# Designing a minibinder against an actinomycete cytidine deaminase family protein

The target is a cytidine deaminase family protein from Actinomycetes, possibly a single domain of it. The site combines the face of its N-terminal helix with a nearby loop and the strands flanking that loop.

Target sequence: MEDFEAHQLLKRAWAVRANAAVRGNRRVGASVLASNGQIYVGCNIQQKYHIGDVHAEVAAITAMVSMGGSKFSAIVVVSDGDGVPPCGACRDWILQFGAPDCIVLWCGENDGSSNQLPARDLMPYPPSFMPFP

Starting binder, a helical design of 74 residues: KFKSKEEKYEKAKELAIRMLEEYIKKHGKPPNRIDMAFIAHAAAHKIAEDDDDDDDDDDELFLYAKEVLEELLR

Modelled complex:
């Protein structure tokens, strides 16, 4: 991920966070850099009963797939308050739809630095190691 | 508000340097390339947000702030 790409991913993630549909005050924005060079974004959408909540990461990935992008090389997740790493379900999505060398960056409004991890380090022995038919 | 483009760039530089100093104090080491980009982005965004006249400044201020940090860390 080049420095200007990191800047654009951060800019887009912070911008889309403003559109979050939340009951509380924790808004989350996400951006992905697809292999086609395009950036796709998403924000969290809280559904009334919460079982149907959509996380920002999933929203960004579904936007990418729906628009014909694939195998993102980077995902940036930004949130109100302190940075929160992707939840377990989102880690599974990132490992499935991200490129093998995908970088995960997350930070919060209060953070003075980013948090970074290769996607492969998000969970040990993920389902994405299993061959698909 | 900024009186000139040069003042806006100087404020972005000052903020980026302050954030770099805080980073080194907190972490005990200089930022890697991605954390440096993060600092430059945050400084540029803050200064561009404070100026009502030009939203495109964000990209130019980022590139300038990044260059300043690279010079200081060489």

All structures and outcomes here are computed, not measured. Each trial makes replacements in the template, meaning the best design so far, and is compared with it.

## Trial 1

F38→M/F62→L is predicted to bind much more weakly. Binder F38, on helix 2, lay against target L10, C107, S113 and S114, while F62, on helix 3, covered target D3, F4 and H7. With both rings gone, no reliable pose emerges, and the two losses cannot be separated.

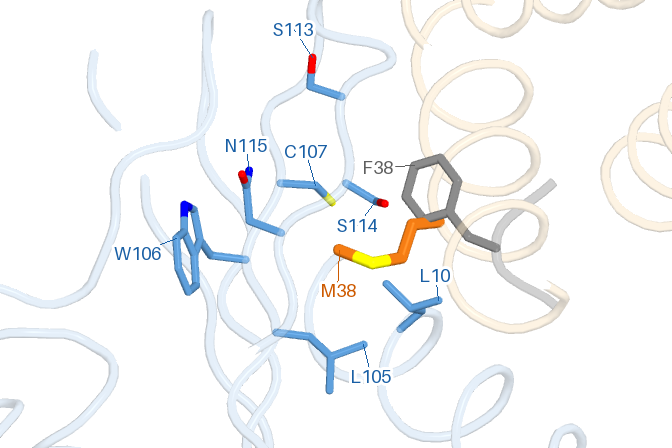
F38→M near target L10, C107 and S114, with the old side chain gray, the new one orange and target residues blue. These views use one predicted model apiece and draw its polar contacts as dashes; the text goes by what most predictions agree on, which may be fewer bonds.

## Trial 2

F38→M/H41→F/D59→V is expected to reduce affinity sharply, again leaving the pose uncertain. Binder H41 and D59 both hydrogen-bonded to target H7, and D59 also bonded to Q8 and paired with K11. Neither phenylalanine nor valine can supply those polar interactions.

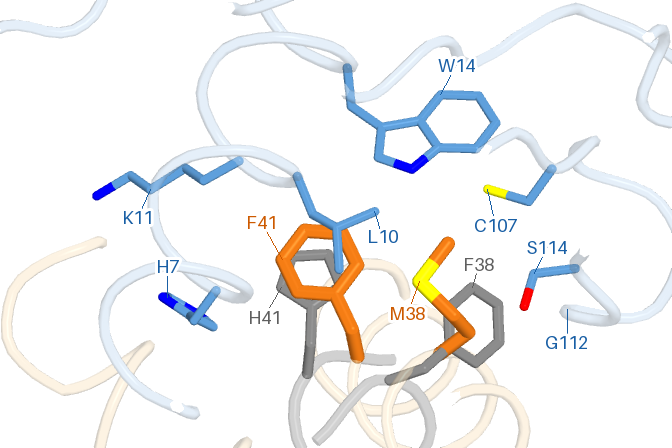
F38→M/H41→F beside target H7, L10, K11 and C107.

## Trial 3

Predicted affinity is far lower for I34→T/D59→I, which cannot be placed with confidence. Binder I34 had rested on target Q116. The stronger suspect is position 59, where a hydrocarbon replaces a carboxylate well suited to the target's polar residues.

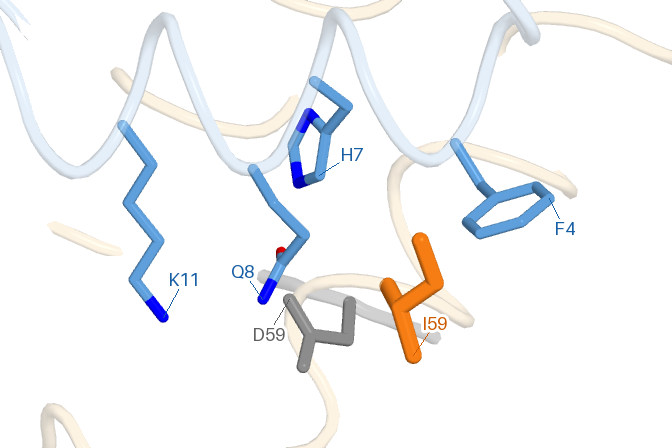
D59→I with target F4, H7, Q8 and K11.

## Trial 4

A37→V/F38→V is predicted to bind much more tightly and becomes the template. On helix 2, V37 keeps alanine's contact with target D3, while V38 trades the ring's broad contacts for target G112. Binder D35 gains a hydrogen bond to the backbone of target S114, although R33 loses one to the backbone of target M1. Perhaps the smaller residue at 38 lets the loop settle closer.

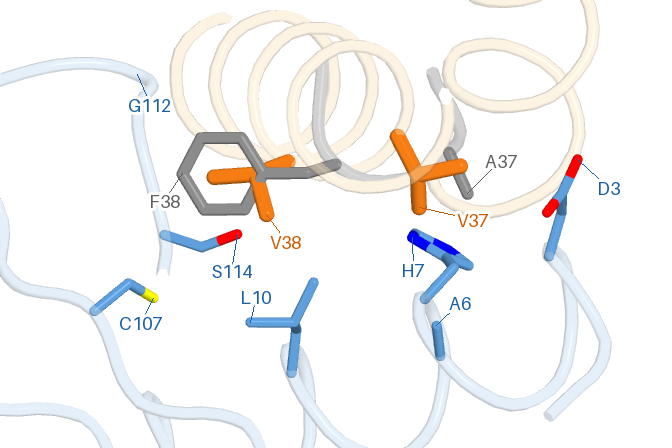
A37→V/F38→V among target D3, L10, C107 and G112.

## Trial 5

D35→E/V37→T/F62→L is predicted to be severely damaging. E35 loses the hydrogen bonds to target S114, T37 forms one to target D3, and L62 keeps target H7 but gives up D3 and F4. The pose shifts and binder D59 loses its bond to target H7, so the damage may reflect a poorer seating overall.

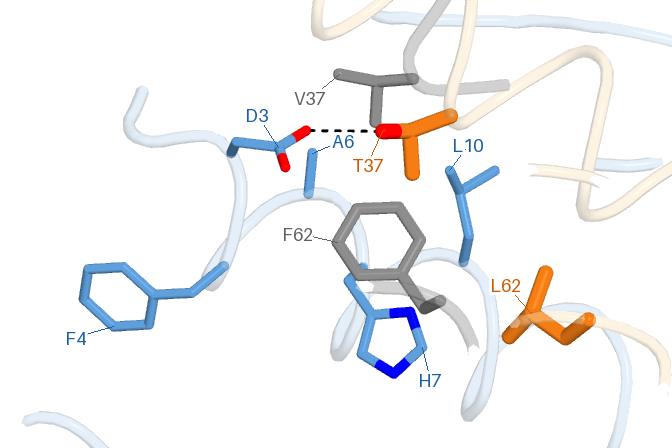
V37→T/F62→L facing target D3, F4 and H7.

## Trial 6

H45→R/D58→E is expected to enhance affinity, and both replacements are carried forward. Histidine had no stable contact, but R45, on helix 2, lies against target W14, albeit near the positive R17. On helix 3, E58 packs against target K11, which aspartate only grazed. Extra reach at either position could explain the gain.

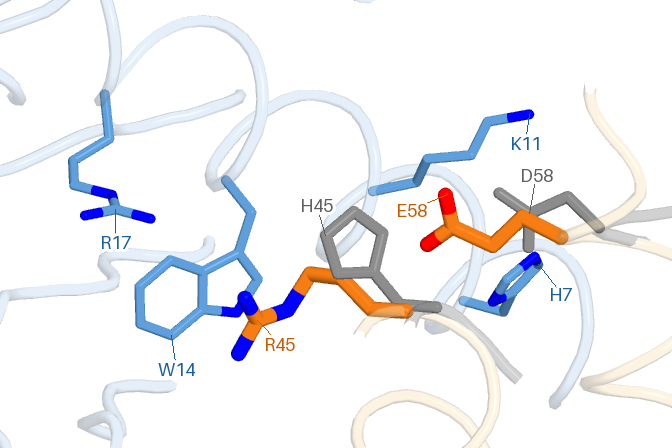
H45→R/D58→E with target K11, W14 and R17.

## Trial 7

R33→K/D59→G is predicted to bind far more weakly. K33 preserves the salt bridge to target D3, but G59 abandons target F4, Q8 and K11 and scarcely reaches H7. Binder H41 also loses its bond to target H7. The missing carboxylate is the likelier cause, and glycine may loosen helix 3 too.

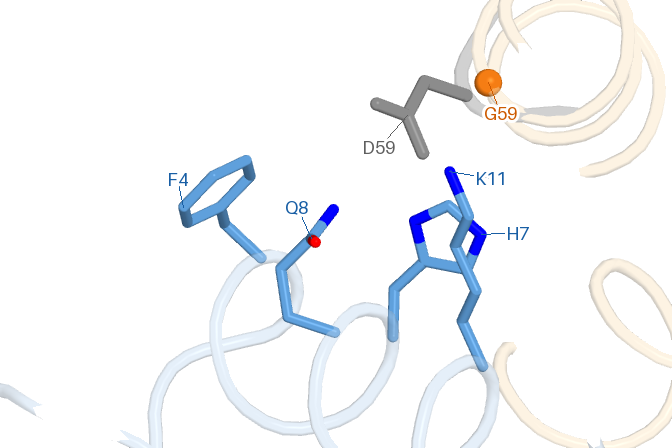
D59→G opposite target F4, H7, Q8 and K11.

## Trial 8

With R33→K/V37→H, predicted affinity is much lower. H37 hydrogen-bonds to target D3, but K33 loses the salt bridge there. Further away, binder K26 parts from target D111, and binder D59 from target F4 and Q8. The bulkier histidine may disturb the fit.

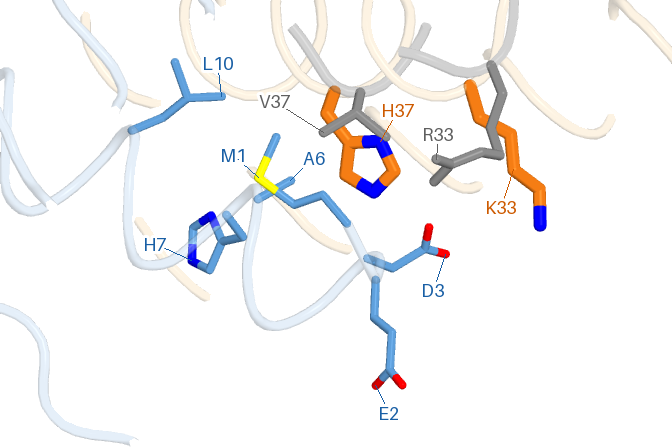
R33→K/V37→H around target D3, A6 and H7.

## Trial 9

Y23→F/D35→E is predicted to be tolerated, and the template stays. On helix 1, F23 largely withdraws from target G112 and S113, and E35 loses the bonds to target S114. Binder V38 picks up target L105, C107 and S114, which may compensate.

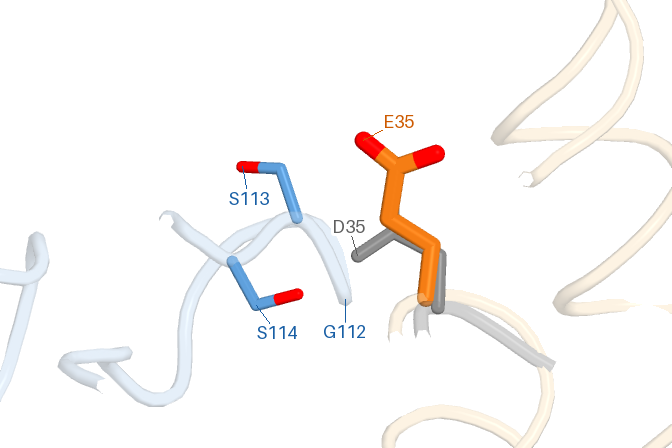
D35→E beside target G112, S113 and S114.

## Trial 10

R45→M/D59→V/K66→H is expected to reduce affinity. M45 still covers target W14 and removes the like charge near R17. However, V59 forfeits the hydrogen bonds and the salt bridge to target K11, and H66, on helix 3, loses the salt bridge to target D3. These polar losses probably outweigh any relief.

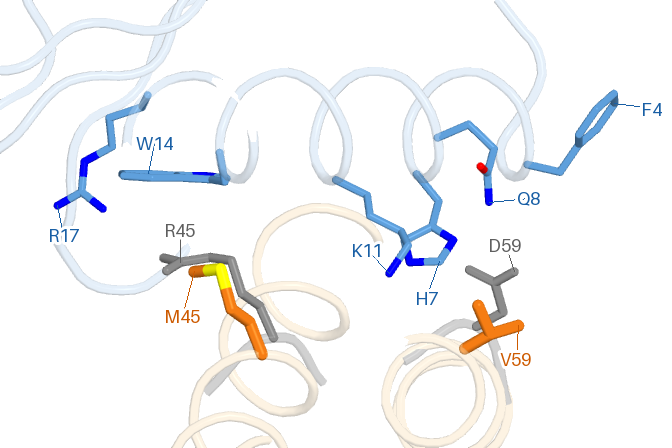
R45→M/D59→V along target H7, K11, W14 and R17.

## Trial 11

D56→W/D59→Q is predicted to bind more weakly. Binder position 56 sits in a loop and has no lasting target contact in either form. Q59 only brushes target H7, Q8 and K11, suggesting that polarity alone cannot substitute for aspartate's charge and length.

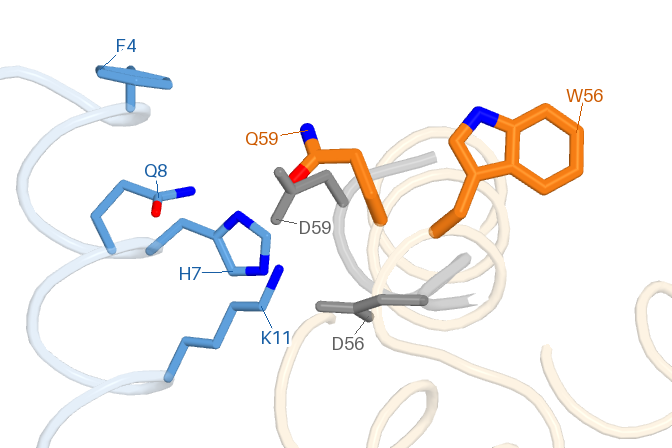
D56→W/D59→Q, shown with target F4, H7, Q8 and K11.

## Trial 12

Predicted affinity is essentially unchanged by I34→M/D35→E/K66→R, which is not kept. Isoleucine had become peripheral, whereas flexible M34 reaches target M1, A6, L105 and Q116. E35 again loses its bonds to target S114, and R66 retains the salt bridge to target D3. Gains and losses may cancel.

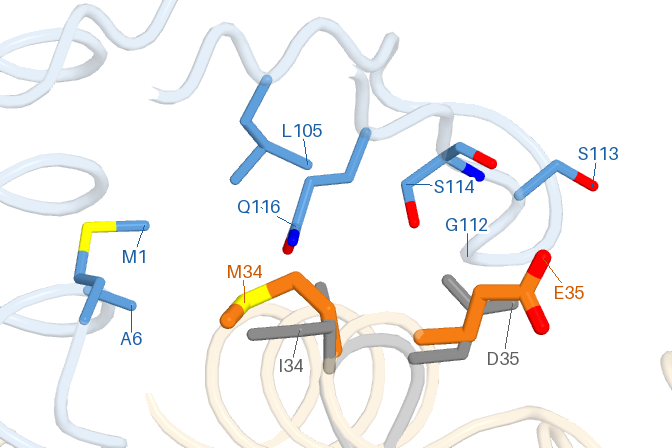
I34→M/D35→E near target A6, L105, S114 and Q116.

## Trial 13

Y23→F/I34→M is predicted to be neutral, leaving the template in place. M34 makes the same added contacts, while F23 keeps target S113 but loses G112. Even with binder D35 retained, the extra packing brings no evident benefit.

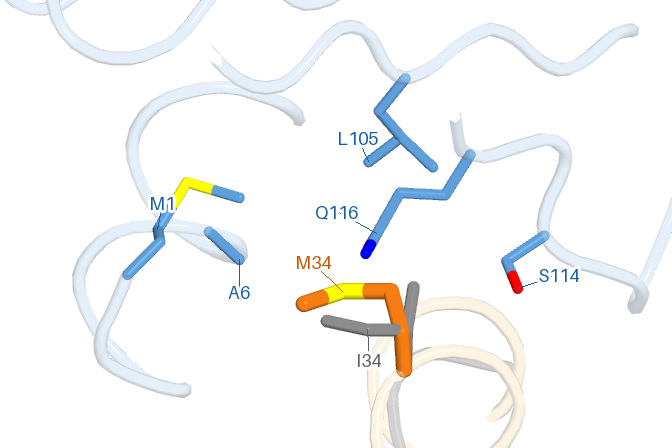
I34→M among target M1, A6, L105 and Q116.

## Trial 14

M19→S/I39→L is expected to leave affinity about the same and is set aside. On helix 1, serine drops methionine's marginal contact with target G112. On helix 2, leucine meets that glycine just as isoleucine did, so little changes at the interface.

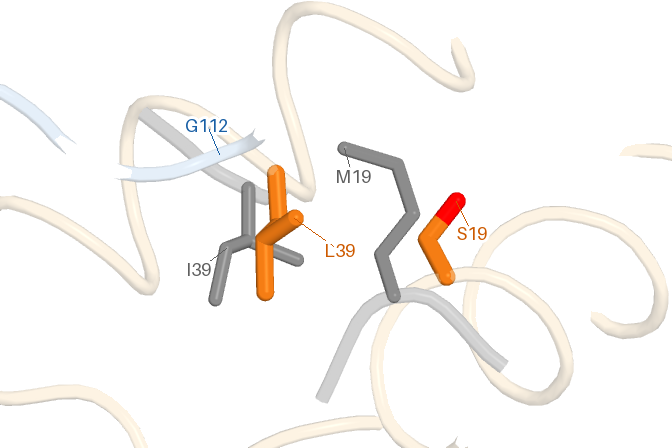
M19→S/I39→L near target G112.

## Trial 15

R45→A/D56→Q is predicted to be tolerated, without displacing the template. A45 loses target W14 but also removes the charge near R17, and Q56 remains off the interface. Arginine thus seems dispensable, hinting that binder E58 mattered more in trial 6.

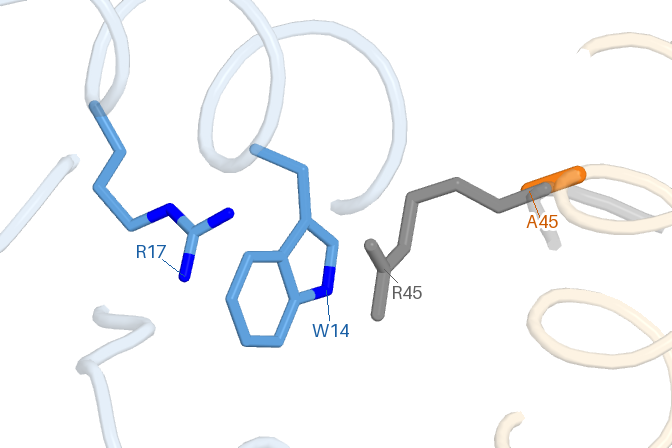
R45→A opposite target W14 and R17.

## Trial 16

I34→M/H41→S/F62→Y is predicted to be advantageous and becomes the template. M34 contacts target A6 and L105. S41 gives up histidine's packing against target L10, K11 and W14, but keeps the hydrogen bond to H7 and now nestles against it. Y62 covers target F4 and H7 as phenylalanine did. Serine may allow a closer approach, though its contribution is not isolated.

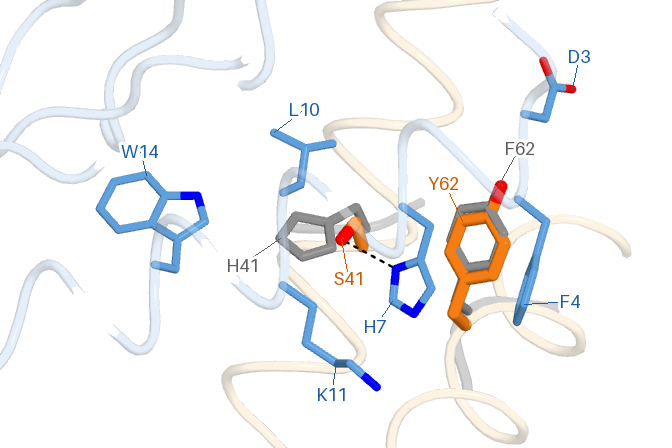
H41→S/F62→Y around target F4, H7, L10 and K11.

## Trial 17

Predicted affinity is far lower with S41→E/R45→I/L63→K. E41 still bonds to target H7, and I45 still meets target W14. On helix 3, K63 loses leucine's contact with target F4, and binder D59 and Y62 also leave that ring. Uncovering this hydrophobic patch plausibly accounts for much of the drop.

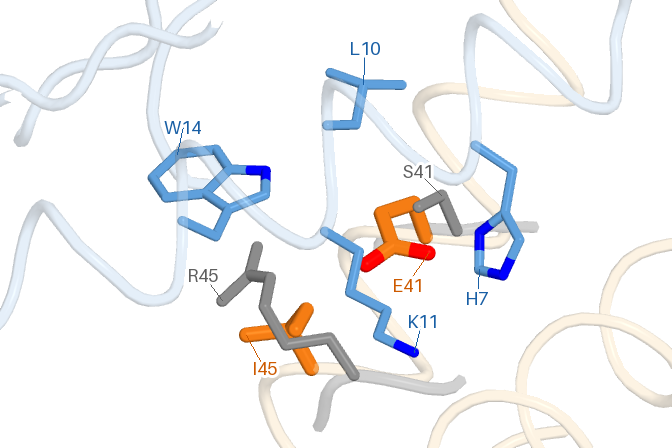
S41→E/R45→I with target H7, L10, K11 and W14.

## Trial 18

R45→A/D59→H is predicted to bind more weakly. A45 stays in contact with target W14 this time. H59 keeps target F4 but loses the polar interactions with H7, Q8 and K11. Since A45 was tolerated earlier, the loss of aspartate is the likely cause.

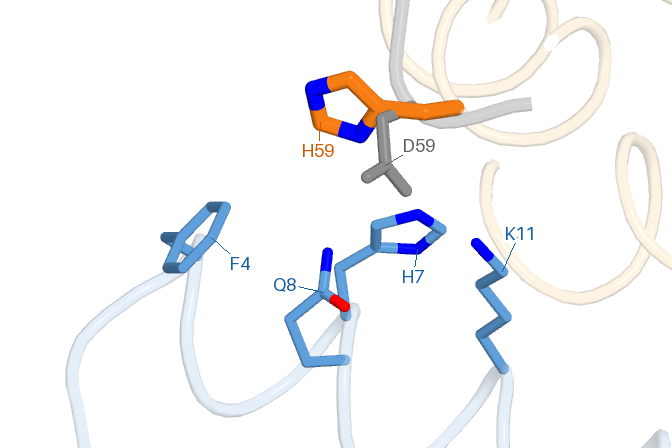
D59→H facing target F4, H7, Q8 and K11.

## Trial 19

Y23→F/D35→E/Y62→F makes little difference to predicted affinity and is not adopted. F23 and E35 loosen their hold on the target loop, while F62 preserves the contacts with target F4 and H7. The tyrosine hydroxyl appears unnecessary, which points tentatively to binder S41 as the source of the gain in trial 16.

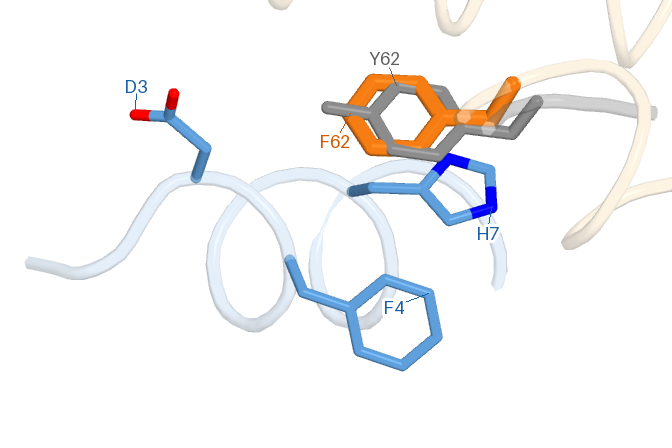
Y62→F beside target D3, F4 and H7.

## The final design

The best design is that of trial 16, carrying I34→M/A37→V/F38→V/H41→S/H45→R/D58→E/F62→Y. It has a confidently modelled interface and is predicted to bind much more tightly than the starting binder.

Final sequence: KFKSKEEKYEKAKELAIRMLEEYIKKHGKPPNRMDMVVIASAAARKIAEDDDDDDDDEDELYLYAKEVLEELLR

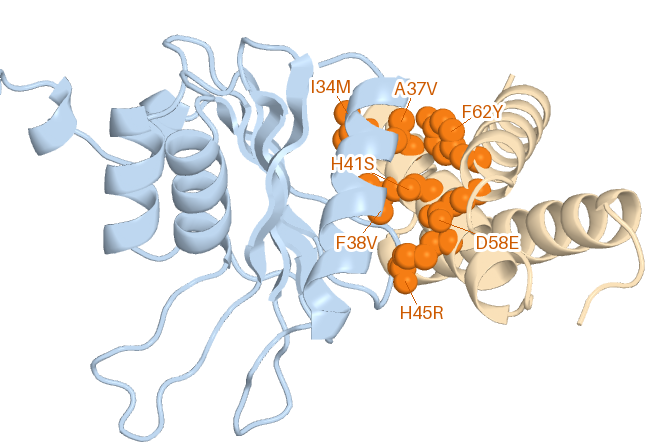
The final complex, with the target pale blue, the binder pale orange and side chains that differ from the start as orange spheres.

## What this target wants

Because replacements always came in groups, these preferences are inferred. The predictions most consistently favor aspartate at binder position 59, engaging target H7, Q8 and K11. Every design that replaced it fared worse. Around it, they favor glutamate at 58 against target K11, an aromatic ring at 62 and leucine at 63 over target F4, and positive side chains at 33 and 66 for target D3, with arginine the safer choice at 33.

On helix 2, the predictions favor compact residues: valine at 37 against target D3 and A6, valine at 38 against target G112, and serine at 41 bonding to target H7. Binder positions 19, 23, 34, 35, 39, 45 and 56 appear more forgiving, and added contacts at 34 or 45 do not reliably raise predicted affinity.

Besides losing D59, the changes to avoid are those seen only in designs predicted to bind more weakly, notably lysine at 33 or 63, threonine or histidine at 37, methionine at 38, phenylalanine or glutamate at 41, leucine at 62 and histidine at 66.